# Reading a nanobody interface on a phage tape-measure protein

A loop tryptophan is the most distinctive residue of this site on the tail length tape-measure protein from Caudoviricetes. It shares the surface with several aspartates and a patch of aromatic and aliphatic side chains.

Target sequence, possibly a single domain: MTEYKDLKMKYTENDIKEGTKLRCTKTIPEWWQLGKVYTVSLNDGILQITDDNGDGAYTDFMLDCLNGNYTTLSFEIVEE

Starting nanobody (VHH): QVQLQESGGGLVEAGGSLRLSCLGSGLTSSYGKMGWFRQAPGKEREFVASIMLSTGRPNYADSVKGRFTISRDNAKNTVYLQMSSLKPEDTAVYYCAGLDSNMDLVWGQGTQVTVSS

Computed backbone of the complex, before any changes:
């Protein structure tokens, strides 16, 4: 098992911008829906995605979800 | 490590009020939520209320809107559920829940609320 797979899969702040689309691939259903696409918005200079209850989650949260750092919550960037 | 301890459950007459408390430690996420779920006998556990710890913004299940109020005191690491206008159908074990650093829900032991008619 090589280190390059982990490094290649690691997203950084440069991978997230206003309009980036994140599909939820693993979730706690109360606040995020499996398969739903959330669009990154820019509010007062701060990037966020907004959960189903209207609460903001920021770049550190998004990177942890994308990089597989959470056990119950993950996302993927999607292109359409 | 997240630890949650509920208190304040009991027996109350319909129309009465009860305040539940949840002392939580180890909750350190920037996306920090705590809340309450309940489980009546023979039913699945259901969402009651949650609060975003950073903002104090609440969210409620439709069945409790206008009757229950969730709040937090971050200095005391405590979340409260003020229950008013209680009905027999509110009878359940109430569980405090919180998100840990892995986005796993951590559950308290539960506290019984019984509403008599």
């Amino acid at each position: 098992m090589t280190e390059y797979k982990d490094l290649k899969m690691k997203y950084t702040e440069n991978d997230i911008k206003e309009g980036t689309k994140l599909r939820c691939t693993k979730t706690i259903p109360e606040w995020w829906q499996l398969g739903k696409v959330y669009t990154v918005s820019l509010n007062d200079g701060i990037l966020q995605i907004t959960d189903d209850n209207g609460d903001g989650a920021y770049t550190d949260f998004m990177l942890d979800c994308l990089n597989g750092n959470y056990t119950t919550l993950s996302f993927e960037i999607v292109e359409e | 490590q997240v630890q949650l301890q509920e208190s304040g459950g009991g027996l109350v007459e319909a129309g009465g009020s009860l305040r539940l408390s949840c002392l939580g430690s180890g909750l350190t996420s920037s996306y920090g939520k705590m809340g309450w779920f309940r489980q009546a006998p023979g039913k699945e556990r259901e969402f009651v209320a949650s609060i975003m710890l950073s903002t104090g913004r609440p969210n409620y299940a439709d069945s409790v809107k206008g009757r229950f109020t969730i709040s937090r005191d971050n200095a005391k690491n405590t979340v409260y559920l003020q229950m008013s206008s209680l009905k027999p159908e509110d009878t359940a074990v109430y569980y405090c829940a919180g998100l840990d650093s892995n986005m796993d829900l951590v559950w308290g032991q539960g506290t019984q609320v019984t509403v008599s008619s």

Every structure and binding effect described here is computed, not measured. Numbering is sequential along each chain and follows no antibody scheme.

At the start, binder Lys33, Ser50, Leu99 and Leu105 surround target Trp31. CDR1 and CDR2 meet target Asp51 and Asp55, while CDR3 runs along the target loop from Tyr70 to Leu73. Each design is made from, and compared with, the best one so far, called the parent sequence. All changes are in the binder.

## 1. K33F

With K33F in CDR1, the nanobody is predicted to bind far worse. Lys33 lies against target Trp31 and forms salt bridges with Asp51 and Asp55. Phenylalanine offers those carboxylates no countercharge, which may be why the design finds no reliable pose. Lysine stays.

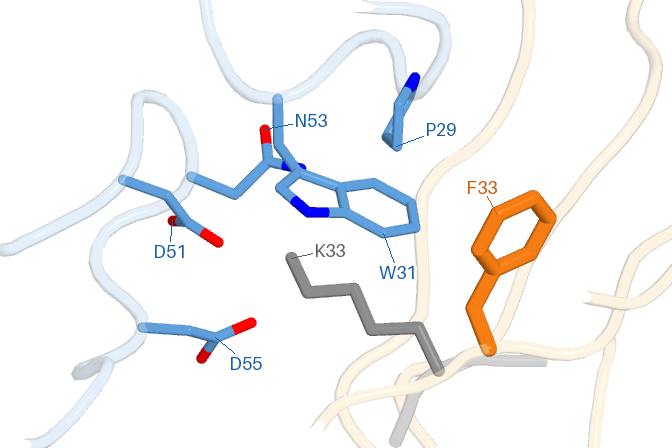
K33F near target Trp31, Asp51 and Asp55, with the old side chain gray, the new one orange and target residues blue. Each close-up shows one of several predicted models, with close polar atoms joined by dashes; the text follows the consensus of the predictions, so the two can differ.

## 2. R57W

R57W in CDR2 also makes predicted binding much worse. Arg57 pairs with target Asp55, rests on Gly54 and hydrogen bonds to the Asn53 backbone. The tryptophan version cannot be placed confidently, perhaps because a rigid, bulky ring fits this polar turn poorly. The change is dropped.

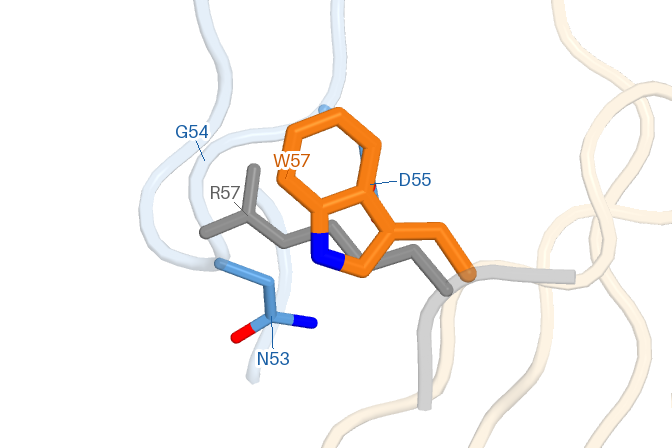
R57W beside target Asn53, Gly54 and Asp55.

## 3. M103G and D104N

Together, M103G and D104N in CDR3 give a design predicted to bind worse, and neither is kept. Glycine preserves the backbone hydrogen bond to target Thr72 but gives up methionine's packing against Phe61, Tyr70 and Leu73. Binder Asn104 still hydrogen bonds to target Thr71, while binder Asn102 loses its backbone pairing with that residue. Lost hydrophobic contact is a plausible cause, although the two changes are not separated.

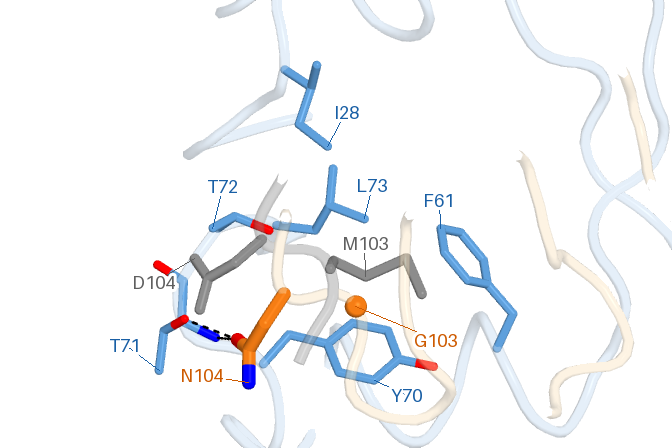
M103G and D104N with target Phe61 and Tyr70 through Leu73.

## 4. T28N and S30K

The CDR1 pair T28N and S30K is predicted to bind better, and both enter the parent sequence. Where Ser30 hydrogen bonds to target Asp60, the longer lysine lies along Asp60 and Phe61 and reaches a salt bridge with Asp64. Binder Asn28 only grazes target Tyr70, and the threonine it replaces has no steady contact. Lysine on this acidic helix looks the likelier contributor, but neither change is tested alone.

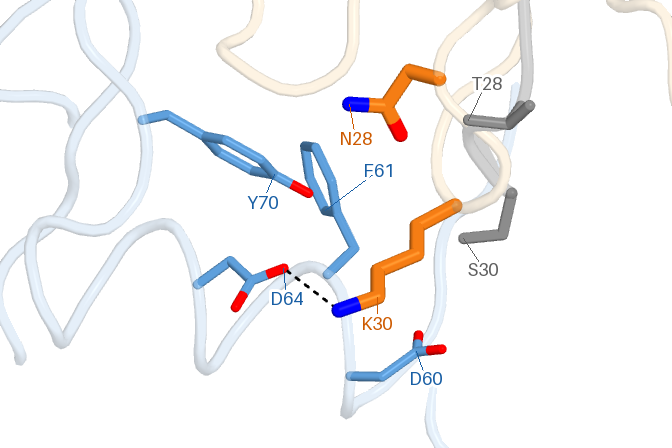
T28N and S30K with target Asp60, Phe61, Asp64 and Tyr70.

## 5. K33R

K33R is predicted to bind far worse and is discarded. Arginine still touches target Trp31 and bridges to Asp51 and Asp55, so the contacts do not explain the loss. Taken with K33F, this suggests that the position needs lysine's slim shape as well as its charge.

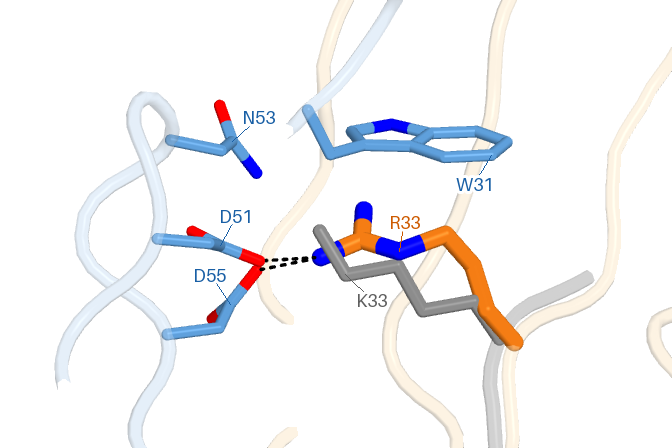
K33R among target Trp31, Asp51, Asn53 and Asp55.

## 6. N102L

Predicted binding improves with N102L in CDR3, which is carried forward. Both residues pair backbone to backbone with target Thr71. Leucine adds no contact and even loses a further backbone hydrogen bond to that threonine, leaving the gain unexplained.

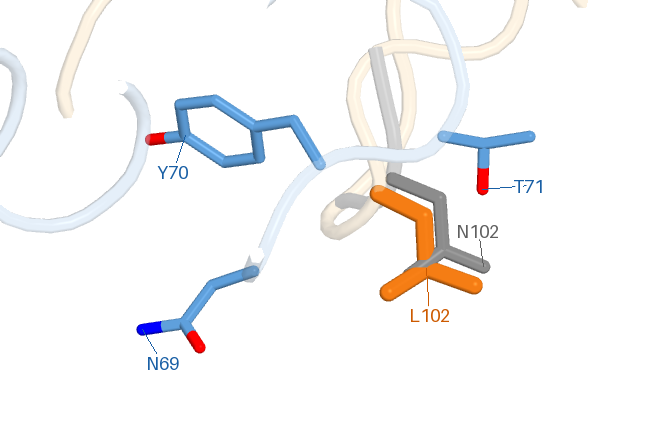
N102L next to target Asn69, Tyr70 and Thr71.

## 7. S101T

S101T leaves predicted binding about the same, so the parent sequence keeps serine. Either residue at this CDR3 position only brushes target Tyr70, and the extra methyl group apparently finds little to do.

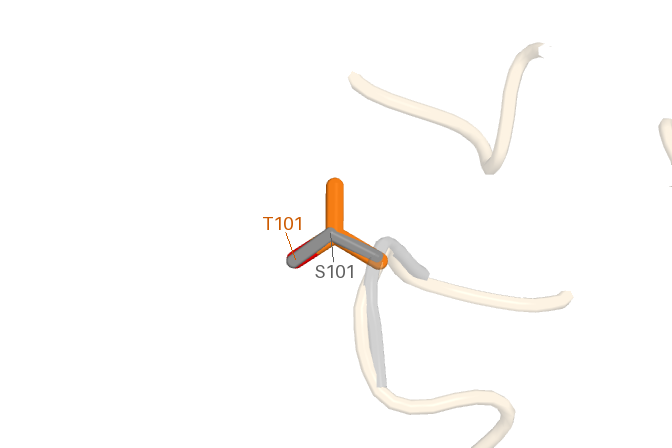
S101T, with no target residue near enough to draw.

## 8. M103A

M103A on its own is predicted to bind worse. Alanine retains the backbone bond to target Thr72 and contact with Tyr70 and Leu73, but no longer reaches Phe61. Binder Asp104 also comes away from target Thr71. As with glycine in design 3, a short residue seems unable to span the hydrophobic patch, and methionine stays.

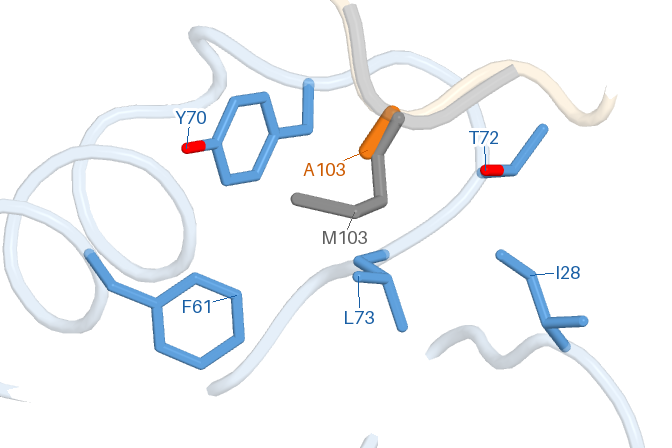
M103A facing target Phe61, Tyr70, Thr72 and Leu73.

## 9. L99P and M103A

Combining L99P with M103A makes predicted binding far worse, and both are rejected. The design has no dependable pose, whereas in the parent sequence Leu99 sits against target Trp31 and Met103 covers the patch around target Phe61. Since M103A alone costs less, proline probably adds damage, perhaps by distorting the base of CDR3.

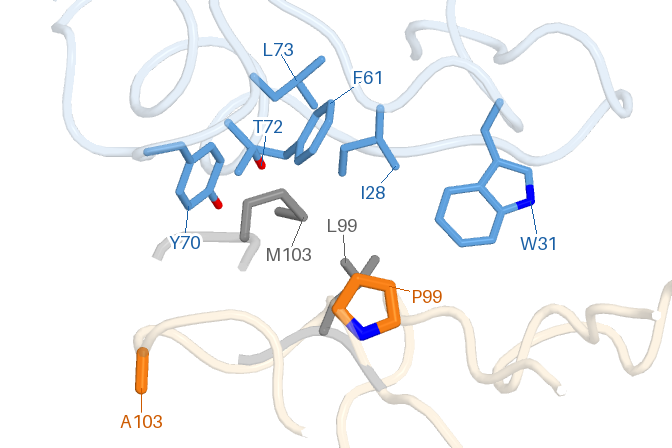
L99P and M103A overlaid on the parent sequence's pose, with target Trp31, Phe61, Tyr70 and Leu73.

## 10. Y31I and L99Y

The design carrying Y31I and L99Y is predicted to bind much worse and is set aside. Binder Tyr31, in CDR1, hydrogen bonds to target Trp32 and Asp51 and leans on Phe61. Isoleucine has neither its ring nor its hydroxyl, while tyrosine at binder position 99 may crowd target Trp31. No convincing complex emerges, and either change could be responsible.

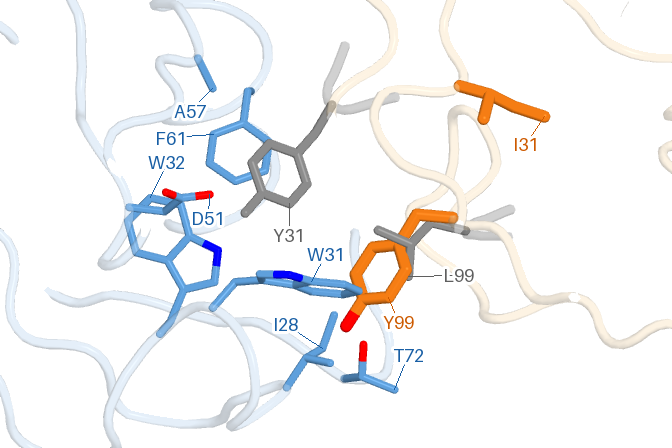
Y31I and L99Y laid onto the parent sequence's pose near target Trp31, Trp32, Asp51 and Phe61.

## 11. L102F

L102F is predicted to bind about as well as the parent sequence, which retains leucine. The backbone hydrogen bond to target Thr71 persists and the ring picks up nothing new, consistent with a position that meets the target through its main chain.

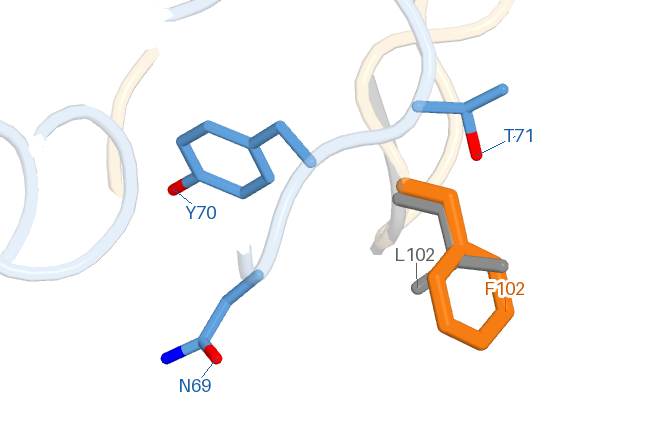
L102F alongside target Asn69, Tyr70 and Thr71.

## 12. S50L

S50L in CDR2 brings a large drop in predicted binding. In the parent sequence, Ser50 both touches and hydrogen bonds to target Trp31. Leucine lacks the hydroxyl and probably needs more room than is available, which could explain why its placement is uncertain. Serine remains.

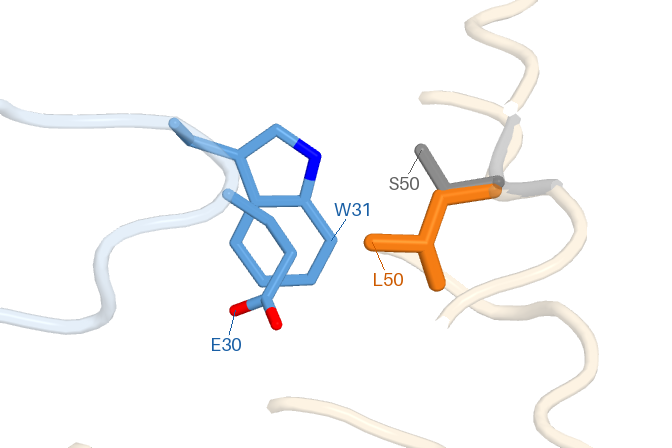
S50L superimposed on the parent sequence's pose beside target Glu30 and Trp31.

## 13. K30H and R57L

With K30H and R57L, the nanobody is predicted to bind far worse, and neither is adopted. Lys30 and Arg57 form salt bridges with target Asp64 and Asp55, respectively. Mostly neutral histidine and nonpolar leucine are poor substitutes for those charges. The design has no trustworthy pose, and each change's share of the loss is unknown.

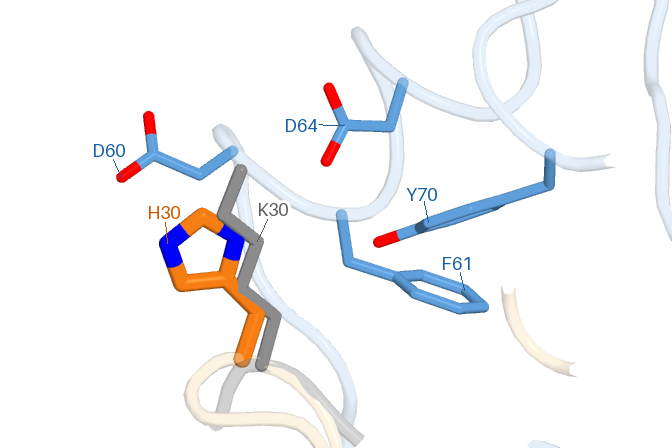
K30H with target Asp60, Phe61, Asp64 and Tyr70.

## 14. N28D and Y31F

N28D plus Y31F is predicted to bind much worse, leaving the parent sequence as it is. Phenylalanine keeps the ring but lacks the hydroxyl suited to hydrogen bonding with target Trp32 and Asp51. Aspartate, replacing a residue that just skims target Tyr70, brings negative charge toward an acidic surface. Either could account for the lack of a well-defined complex.

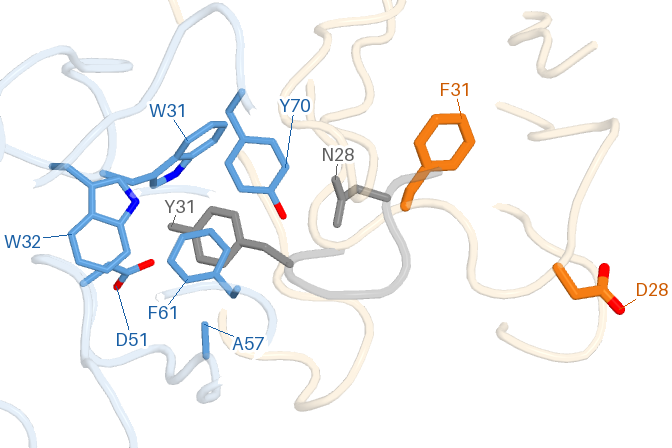
N28D and Y31F placed on the parent sequence's pose, with target Trp32, Asp51, Phe61 and Tyr70.

## 15. G32P

G32P in CDR1 is predicted to bind better and joins the parent sequence. Neither glycine nor proline makes steady contact with the target, but the neighboring binder Tyr31 now also rests against target Trp31. Proline restricts the backbone, so it may hold the loop in a shape that presents binder Tyr31 and Lys33 well.

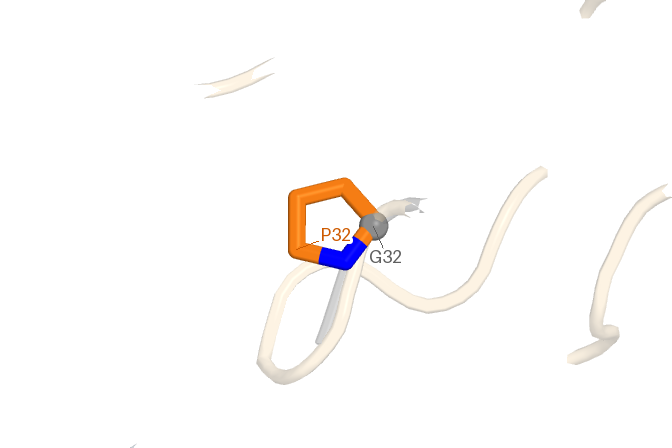
G32P, with no target residue within drawing distance.

## 16. R57A and L99R

Predicted binding is worse for R57A with L99R, so both are dropped. Ala57 loses the salt bridge and scarcely reaches target Asp55, while Arg99 still lies against target Trp31.

The surrounding contacts shift too. Binder Asn59 gains a hydrogen bond to target Asp55, but binder Ser50 loses its bond to target Trp31, and framework Phe47 leaves target Glu30. Neither change can be blamed alone. Because a pose survives without Arg57, the result for R57W may reflect bulk as well as lost charge.

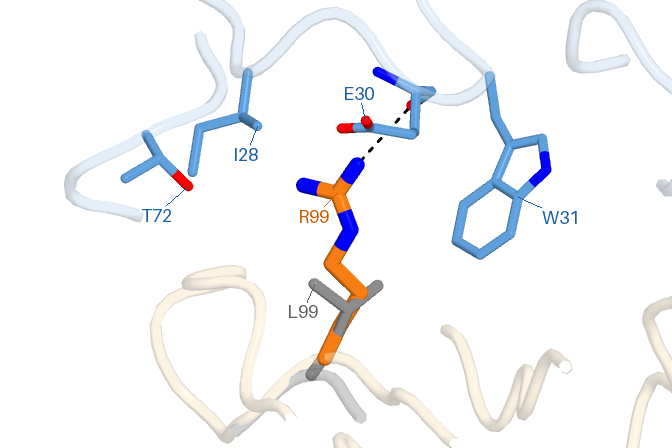
L99R near target Ile28, Glu30, Trp31 and Thr72.

## 17. L102P

L102P is predicted to bind far worse, and leucine is retained. The backbone pairing with target Thr71 disappears, leaving only glancing contact with Asn69 and Tyr70. Binder Met103 loses target Phe61 and its bond to Thr72, and binder Leu99 leaves target Trp31. Unlike asparagine, leucine and phenylalanine, proline has no backbone NH, and this or its rigid geometry probably dislodges CDR3.

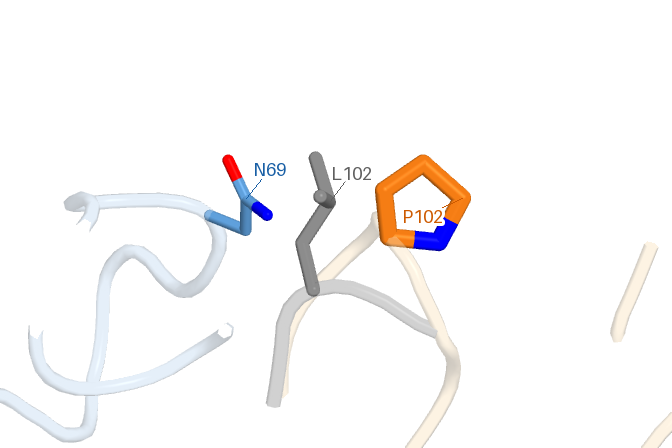
L102P near target Asn69, with the previous binder laid onto the new pose.

## 18. Y31V and S101Y

Y31V with S101Y gives much worse predicted binding, and neither is kept. Valine cannot reproduce tyrosine's side-chain hydrogen bonds to target Trp32 and Asp51, and binder position 101 gains a large ring where serine hardly meets target Tyr70. No reliable pose is found, as in the other designs that replace binder Tyr31, though each carries a second change.

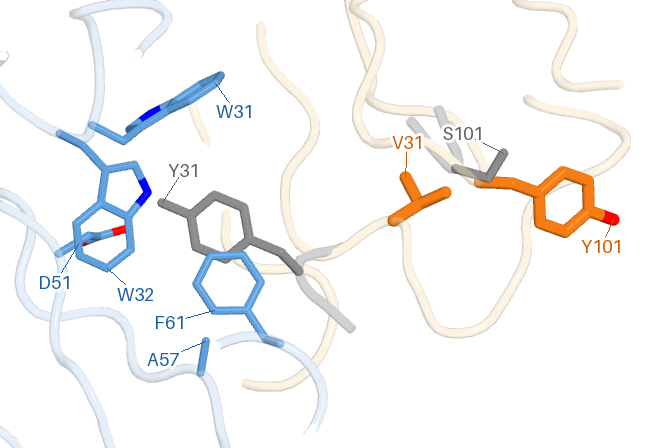
Y31V and S101Y overlaid on the parent sequence's pose, with target Trp31, Trp32, Asp51 and Phe61.

## The best design and what the target wants

Design 15 is the best overall, carrying T28N, S30K, G32P and N102L. It is predicted to bind far better than the starting nanobody, with moderate confidence in the modelled interface.

Its sequence: QVQLQESGGGLVEAGGSLRLSCLGSGLNSKYPKMGWFRQAPGKEREFVASIMLSTGRPNYADSVKGRFTISRDNAKNTVYLQMSSLKPEDTAVYYCAGLDSLMDLVWGQGTQVTVSS

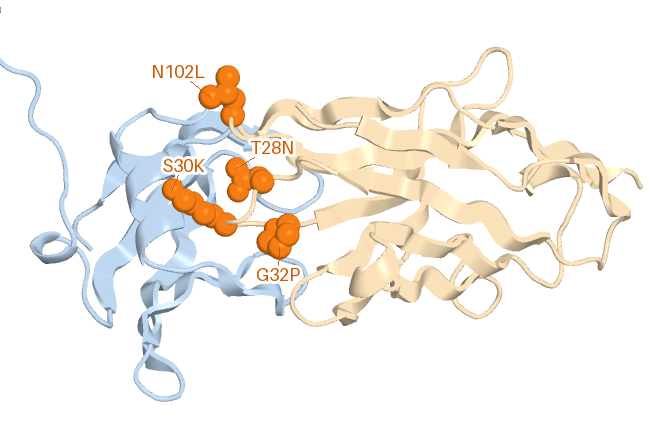
The whole final complex, with the target pale blue, the binder pale orange and side chains that differ from the start as orange spheres.

The predictions favor positive side chains facing the target's aspartates. The clearest case is lysine at binder position 33, against target Asp51 and Asp55, where even arginine fares badly. Binder Lys30 and Arg57 appear to extend the pattern to target Asp64 and Asp55, though much of that evidence comes from paired changes.

Around target Trp31, they favor a small polar residue at binder position 50 and, less certainly, tyrosine at 31 and leucine at 99. Binder position 103 does best with a long hydrophobic side chain spanning target Phe61, Tyr70 and Leu73. Position 102 suits leucine or phenylalanine, with its backbone free to pair with target Thr71.

The changes to avoid, on these predictions, are added bulk at binder positions 50 and 57, a shortened side chain at 103, and proline at 102 and probably 99. Proline is favored at binder position 32, where it may stiffen the loop without displacing a contact with the target.